Redesigning a minibinder against SecB

The target was the preprotein translocase subunit SecB from Coriobacteriia.

Target sequence: MATTAPLRLDVFLIDRLEVVAVAGFRRKRGDIDVDIDVQPQYLRKIDDDRHHQIVLDVRFKPAKANSAPYKGRIVGRGLFTITESLDEADAARYVLHNGSAILLGLLRAQVAQTTALARWGQFLIPPINLVDTFAKAAASSEDASKHAGGQQ

Starting binder: MTLKELFEKGIKEAYEVETEEEFKKLKKKVIKEFEEYKKENDLSEEELLDFYMYLWVVLTAYPNRKRFQ

Structure prediction before any mutation:
Amino acid sequence: MATTAPLRLDVFLIDRLEVVAVAGFRRKRGDIDVDIDVQPQYLRKIDDDRHHQIVLDVRFKPAKANSAPYKGRIVGRGLFTITESLDEADAARYVLHNGSAILLGLLRAQVAQTTALARWGQFLIPPINLVDTFAKAAASSEDASKHAGGQQ
Amino acid sequence: MTLKELFEKGIKEAYEVETEEEFKKLKKKVIKEFEEYKKENDLSEEELLDFYMYLWVVLTAYPNRKRFQ
């Protein structure tokens, strides 16, 4: 028997969806090379430990000239409720780990559907490494005072 | 100190900050504390996910607070 996480997705919204076919794309034996950038936001009121919001801003483009069929951007927003009394660390962990996975799946499905009738056919956003995503997000959040912009 | 305790300390401090200048100071402190934790521990891949996720949440807590209506 599977148990559910103490997390409920109440609302899913697409804030932005932009897909442009890469005119010079040449279909080859499955050698698509796409550059994916994911920028998260996590929003929560100080006095509300139940309602959490994640925004994922996903941008994709060819990694080199004409190496992918599309370029674009999709921005998705998930409104989540933590359904149990949890400490702040556990709540954040559920929202960011499980919630981000839920949103990425929904965004991937939306892009796949949007591209199904597009010039080069269906495109699936590849799996996203969340360790890298949050590491880059943390590094970017250090950036204003340092110029280094580096990793730890 | 555990990673959860480090996060909860940092987020509590971030929620108490009242100016951008105070938050900039806090960010430098938090970055050092998290770096020392990582240096002192051999983190698994799952632990690294939690580490960067928690660090990022603390570093963005003040600006995100300003965005809420």

Nothing was tested at the bench; every structure and every effect on binding here was a model's prediction.

1. The predicted grip of the M53W and W56N mutant loosened sharply. On the binder's third helix, Met53 had touched target Arg93, Leu96 and Phe134, while Trp56 covered a largely nonpolar patch including Pro40, Tyr42, Leu96 and Phe134. The mutant could not be placed reliably on the target. Small, polar asparagine probably covered that patch poorly, though tryptophan may also have crowded position 53.

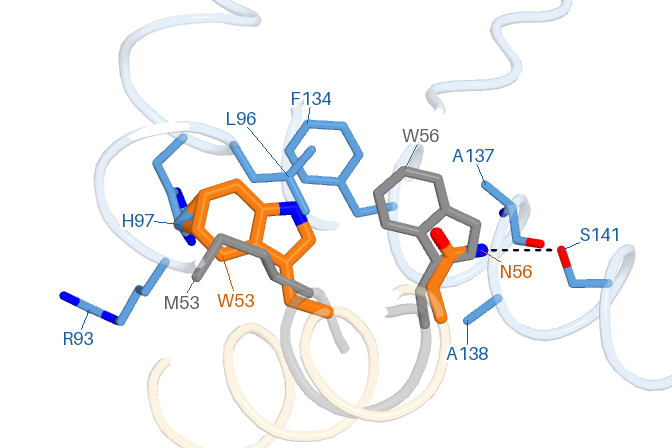
W56N and M53W near target Leu96 and Phe134, with old side chains gray, new ones orange and target residues blue. Here and below, any dashes link polar atoms that lie close in one sampled model; the text follows the consensus of the predictions, so the two can differ.

2. The K38L, L49Y and D50S mutant was predicted to lose much of its affinity. Binder Leu49 had nestled against target His97, Leu130, Val131 and Phe134, Asp50 had formed a salt bridge with target Arg93, and Lys38 had no lasting partner. No trustworthy complex emerged, so a poor fit for the larger tyrosine was only a guess.

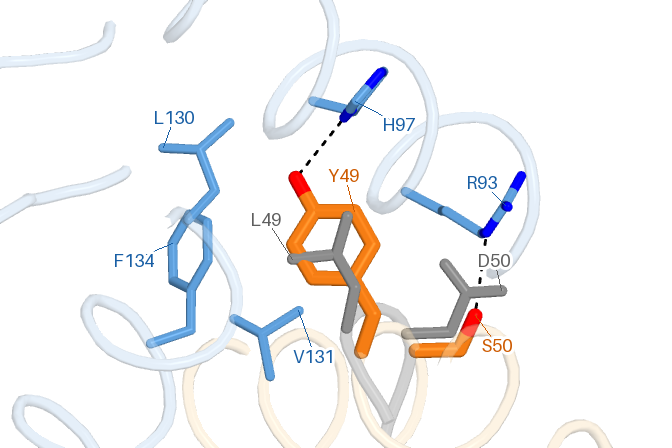
L49Y and D50S beside target Arg93, His97, Val131 and Phe134.

3. After F7I, E45V and D50L, the modelled affinity was far lower. Phe7, on the binder's first helix, had rested on target Glu88 and Ala89, whereas Glu45 only grazed target Val131. The swaps removed an aromatic ring and the charge facing target Arg93, but the binding mode was too uncertain to show which mattered.

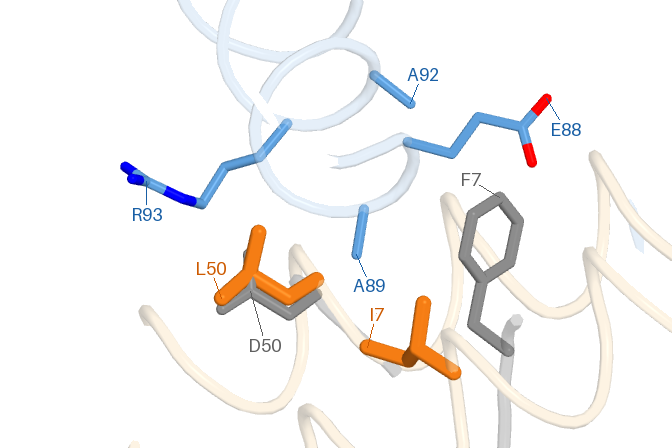
D50L and F7I with target Glu88, Ala89 and Arg93.

4. With F7N, L59D and F68Q present, the binder's computed hold weakened greatly. Besides Phe7, this replaced Leu59, which lay on target Ala138 and Ser141, and Phe68, which touched target Leu43. Again the model found no convincing placement, plausibly because greasy contact residues had turned polar or charged.

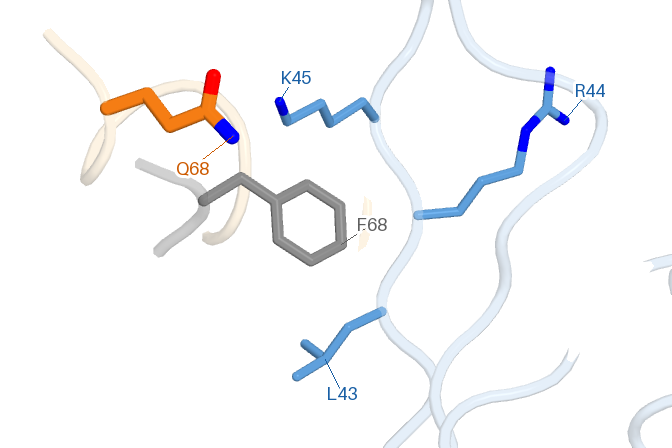
F68Q, laid onto the earlier design's pose, near target Leu43, Arg44 and Lys45.

5. Predictions for F7H and K27E placed the mutant far below the incumbent, still the starting design. His7 stayed on target Glu88 and Ala89 and added a hydrogen bond to Glu88, but binder Tyr15 lost its own bond to that glutamate. On the second helix, Glu27 bonded to target Ser145, where lysine had reached the Ser141 backbone. The new bonds apparently did not repay the losses.

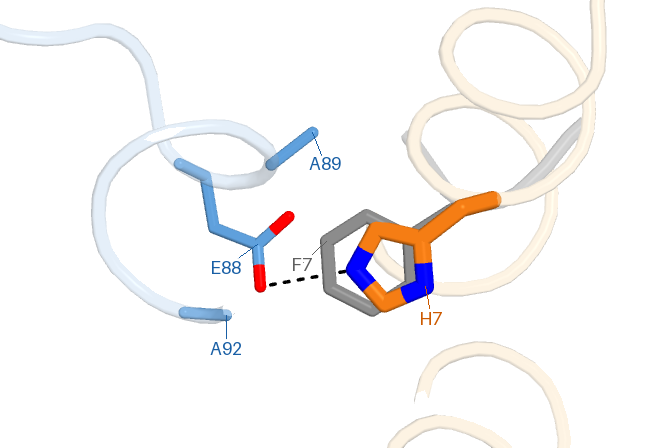
F7H next to target Glu88, Ala89 and Ala92.

6. For K4H, M53P and F68R, predicted affinity was greatly diminished. Binder Lys4 had formed salt bridges with target Asp87 and Asp90; histidine managed only a hydrogen bond to Asp87. Pro53 lost touch with target Arg93, while Arg68 moved from target Leu43 to the neighboring loop. Proline cannot donate a backbone hydrogen bond, so it may also have strained the binder's third helix.

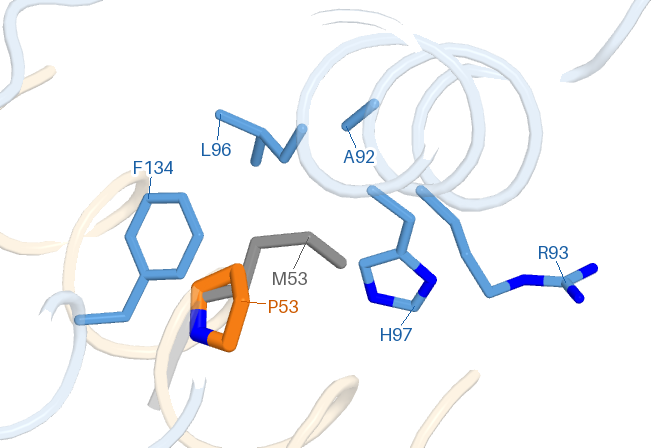
M53P facing target Arg93, Leu96 and Phe134.

7. The modelled grip of the K27L, E45D and Y54W mutant neither tightened nor loosened, and the incumbent stayed. Trp54 preserved the tyrosine's hydrogen bond to the backbone of target Ala89 and also leaned on Arg93. Leu27 gave up the bond to target Ser141, and Asp45 remained peripheral. Position 54 seemed to accept another aromatic hydrogen-bond donor.

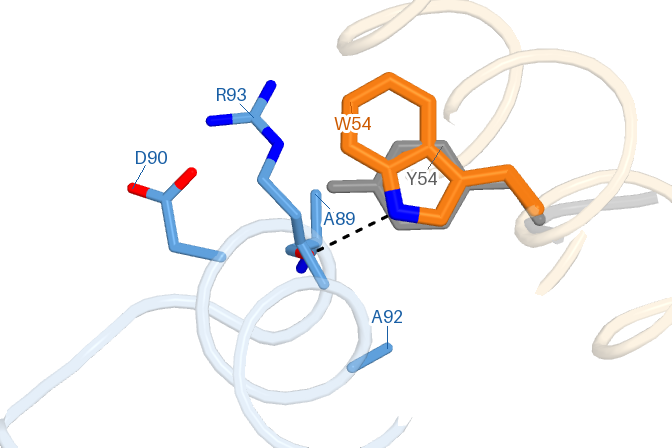
Y54W against target Ala89 and Arg93.

8. The M53I, W56F and P63N mutant was predicted to gain affinity, and it became the incumbent. Ile53 kept target Leu96 and Phe134 and exchanged Arg93 for His97. Phe56 released target Gln41 and Tyr42 but held the rest of the patch, and Asn63, like the proline, made no persistent contact. Binder Asp50 lost its salt bridge. A snugger nonpolar fit or a helix freed of proline could have helped, but the swaps were not tested separately.

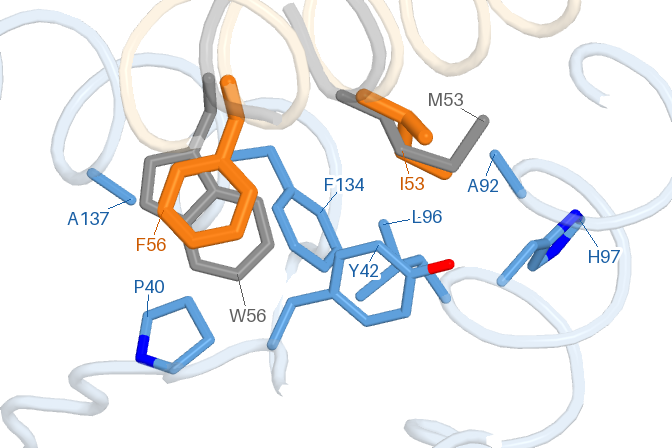
W56F and M53I among target Pro40, Leu96, His97 and Phe134.

9. After K4M, E20D and E45M, the expected affinity was much lower. Met4 still touched target Ala89 but could not pair with Asp87 and Asp90. Met45 settled onto target Val131, and Asp20 lost a faint contact with target Ala148. The likeliest cost was removing a positive charge from that acidic spot.

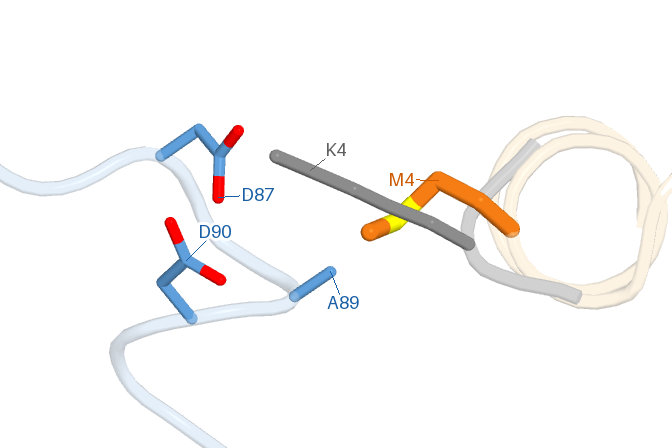
K4M near target Asp87, Ala89 and Asp90.

10. With R67A and F68N in place, the binder's predicted hold stayed about the same, and neither swap was kept. The incumbent's Phe68 lay along target Leu43, Arg44 and Lys45; asparagine replaced that packing with a hydrogen bond to the Arg44 backbone. Position 67 had no stable contact either way. The binder's tail appeared fairly forgiving.

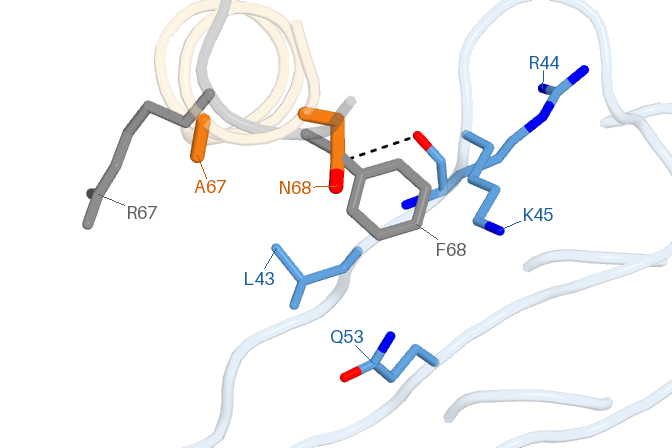
F68N and R67A by target Leu43, Arg44 and Lys45.

11. Modelling of L49F and N64S put the mutant below the incumbent. Phe49 kept the leucine's partners and added target Phe134. Ser64 hydrogen-bonded to the backbone of target Arg44, where asparagine had used Tyr42. The contacts did not clearly explain the drop, though the ring may have fitted less comfortably than leucine.

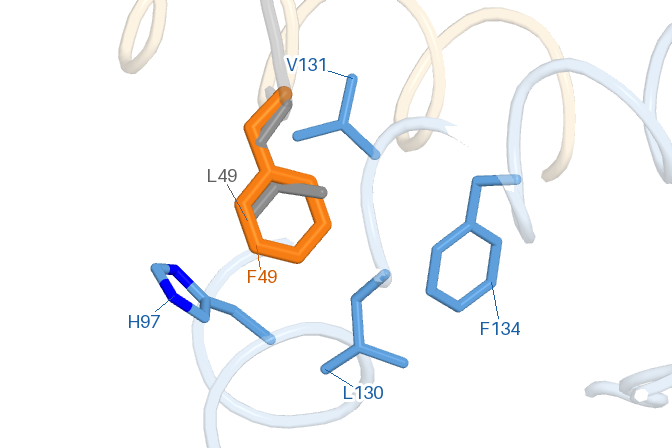
L49F with target His97, Leu130, Val131 and Phe134.

12. For F7K and V57L, computed affinity fell steeply. Leu57 reached beyond target Tyr42 to Ala92 and Leu96, but Lys7 lost Glu88 despite their opposite charges. Binder Lys4, Ile11 and Tyr15 also shed packing contacts, suggesting that the phenylalanine had helped seat the first helix.

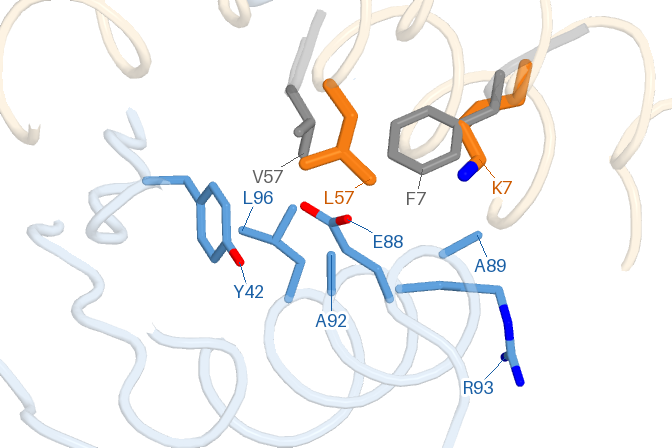
V57L and F7K around target Tyr42, Glu88, Ala89 and Leu96.

13. The predicted grip of the K4H and F7K mutant slackened greatly. His4 again offered a hydrogen bond to target Asp87 in place of salt bridges, and Lys7 merely brushed target Ala89. Binder Tyr15 also lost its bond to target Glu88. Both swaps probably weakened the same anchor on the target's acidic stretch.

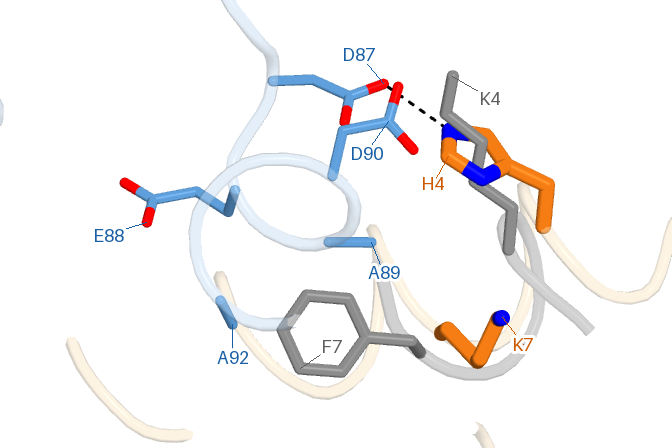
K4H and F7K opposite target Asp87, Glu88, Ala89 and Asp90.

14. The F7L, E45R and F68L mutant was expected to lose affinity. Leu7 maintained contact with target Glu88 and Ala89, yet binder Lys4 parted from target Asp90, and binder Tyr15 lost its bond to Glu88. Leu68 came away from the target, and Arg45 stayed marginal. A nonpolar side chain at position 7 may have been only a partial substitute for phenylalanine.

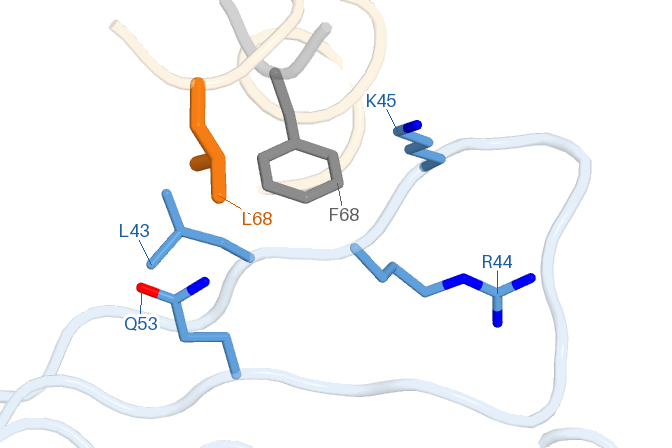
F68L alongside target Leu43, Arg44 and Lys45.

15. After Y15K, D50S and F56W, the predicted affinity was essentially the same, so the incumbent stood. Lys15 replaced the tyrosine's packing and hydrogen bond with a salt bridge to target Glu88. Ser50 hardly reached target Arg93, while Trp56 regained target Gln41 and Tyr42. Either aromatic seemed workable at position 56, and D50S now looked less likely to have caused the second mutant's collapse alone.

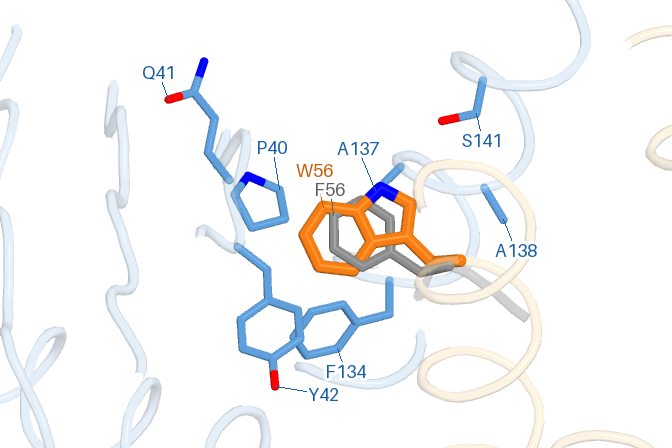
F56W over target Pro40, Gln41, Tyr42 and Phe134.

16. With Y54Q and T60Q present, the binder's modelled hold loosened dramatically. Gln54 lost the hydrogen bond to the backbone of target Ala89 and most of the packing there. Gln60 only skimmed target Gln41, Tyr42 and Ser141, where threonine had grazed Ser141. Since tryptophan had been tolerated at position 54, the missing ring was a reasonable suspect.

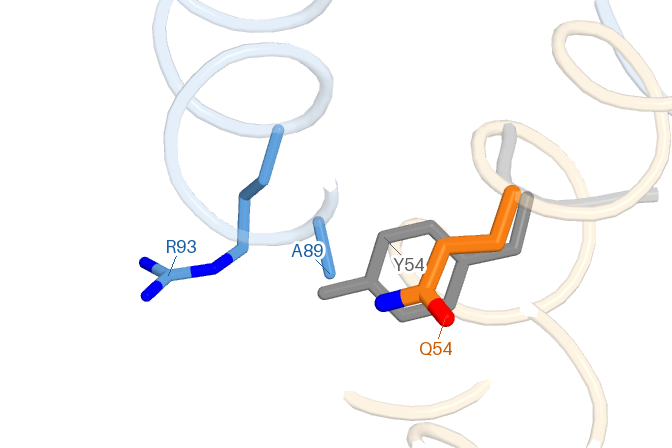
Y54Q near target Ala89 and Arg93.

17. Predictions for K4L, I11V and L49E ranked the mutant far beneath the incumbent. Leu4 forfeited the salt bridges to target Asp87 and Asp90, and the shorter Val11 withdrew from target Glu88. Glu49 hydrogen-bonded to target His97 but left Leu130. Putting grease beside charges and a charge beside grease probably hurt at both sites.

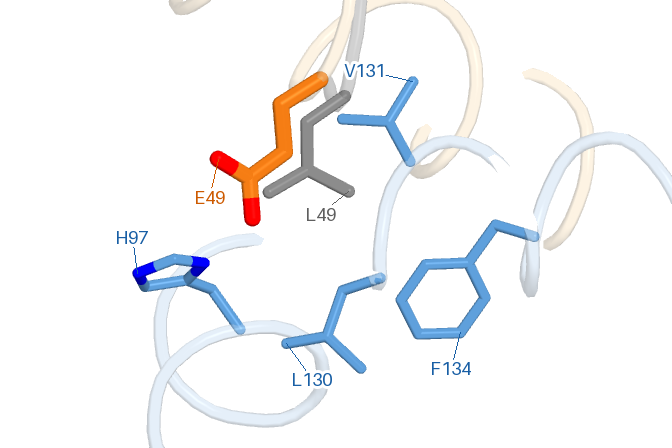
L49E beside target His97, Leu130 and Val131.

18. For K27H and L49T, predicted affinity was reduced. His27 retained the backbone bond to target Ser141, added another to that serine and touched Glu142. Thr49, however, kept only target His97, leaving Leu130 and Val131. That lost nonpolar contact may have outweighed the histidine's additions.

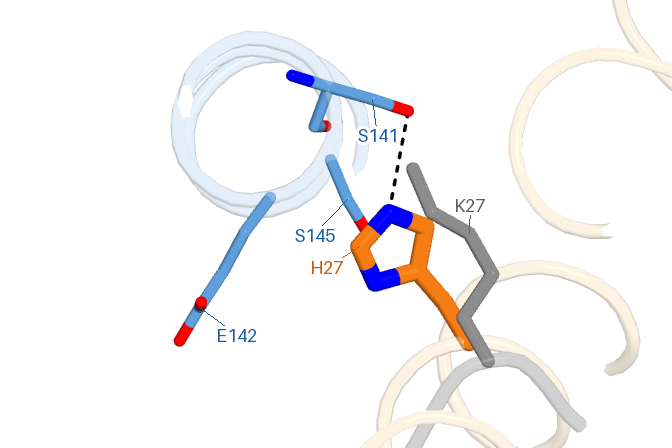
K27H with target Ser141, Glu142 and Ser145.

19. The computed grip of the I31V and D50T mutant tightened, making it the incumbent. Val31, on the binder's second helix, rested on target Glu142 as isoleucine had, and Thr50 lay against target Arg93 as aspartate had. Binder Phe56 slipped off target Leu96. These contacts did not account for the gain, and neither swap could claim it alone.

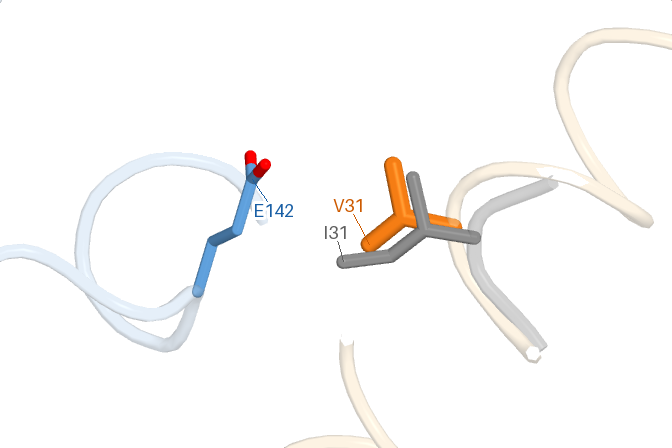
I31V next to target Glu142.

That mutant was the best overall, carrying I31V, D50T, M53I, W56F and P63N. It was predicted to bind far better than the starting design, with a confidently modelled interface.

Final binder: MTLKELFEKGIKEAYEVETEEEFKKLKKKVVKEFEEYKKENDLSEEELLTFYIYLFVVLTAYNNRKRFQ

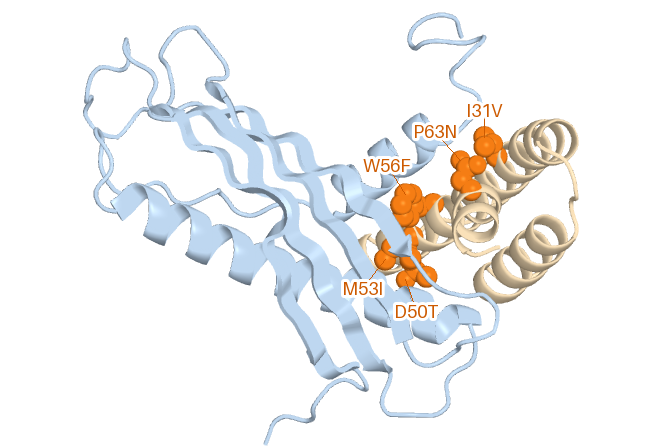
The final complex, with the target pale blue, the binder pale orange and side chains changed from the start as orange spheres.

The predictions favored a binder whose third helix covered the target's nonpolar face around Leu96, Val131, Phe134 and Ala138. That meant leucine at binder position 49, a medium-sized nonpolar residue such as isoleucine at 53, and phenylalanine or tryptophan at 56, supported by Tyr52, Leu55, Val57 and Leu59. At the target's acidic stretch from Asp87 to Asp90, they favored the binder's positively charged Lys4, its Phe7, and a tyrosine or tryptophan at 54 to bond with the Ala89 backbone.

Binder position 50 needed no salt bridge, with threonine in the best design, and positions 15, 27, 67 and 68 tolerated some change. The swaps to avoid, going by these predictions, were replacements of Lys4, Phe7 or Leu49, loss of the ring at 54 or 56, and proline or tryptophan at 53. Every mutant carried several swaps, so the repeated losses at positions 4, 7 and 49 were firmer evidence than any single result.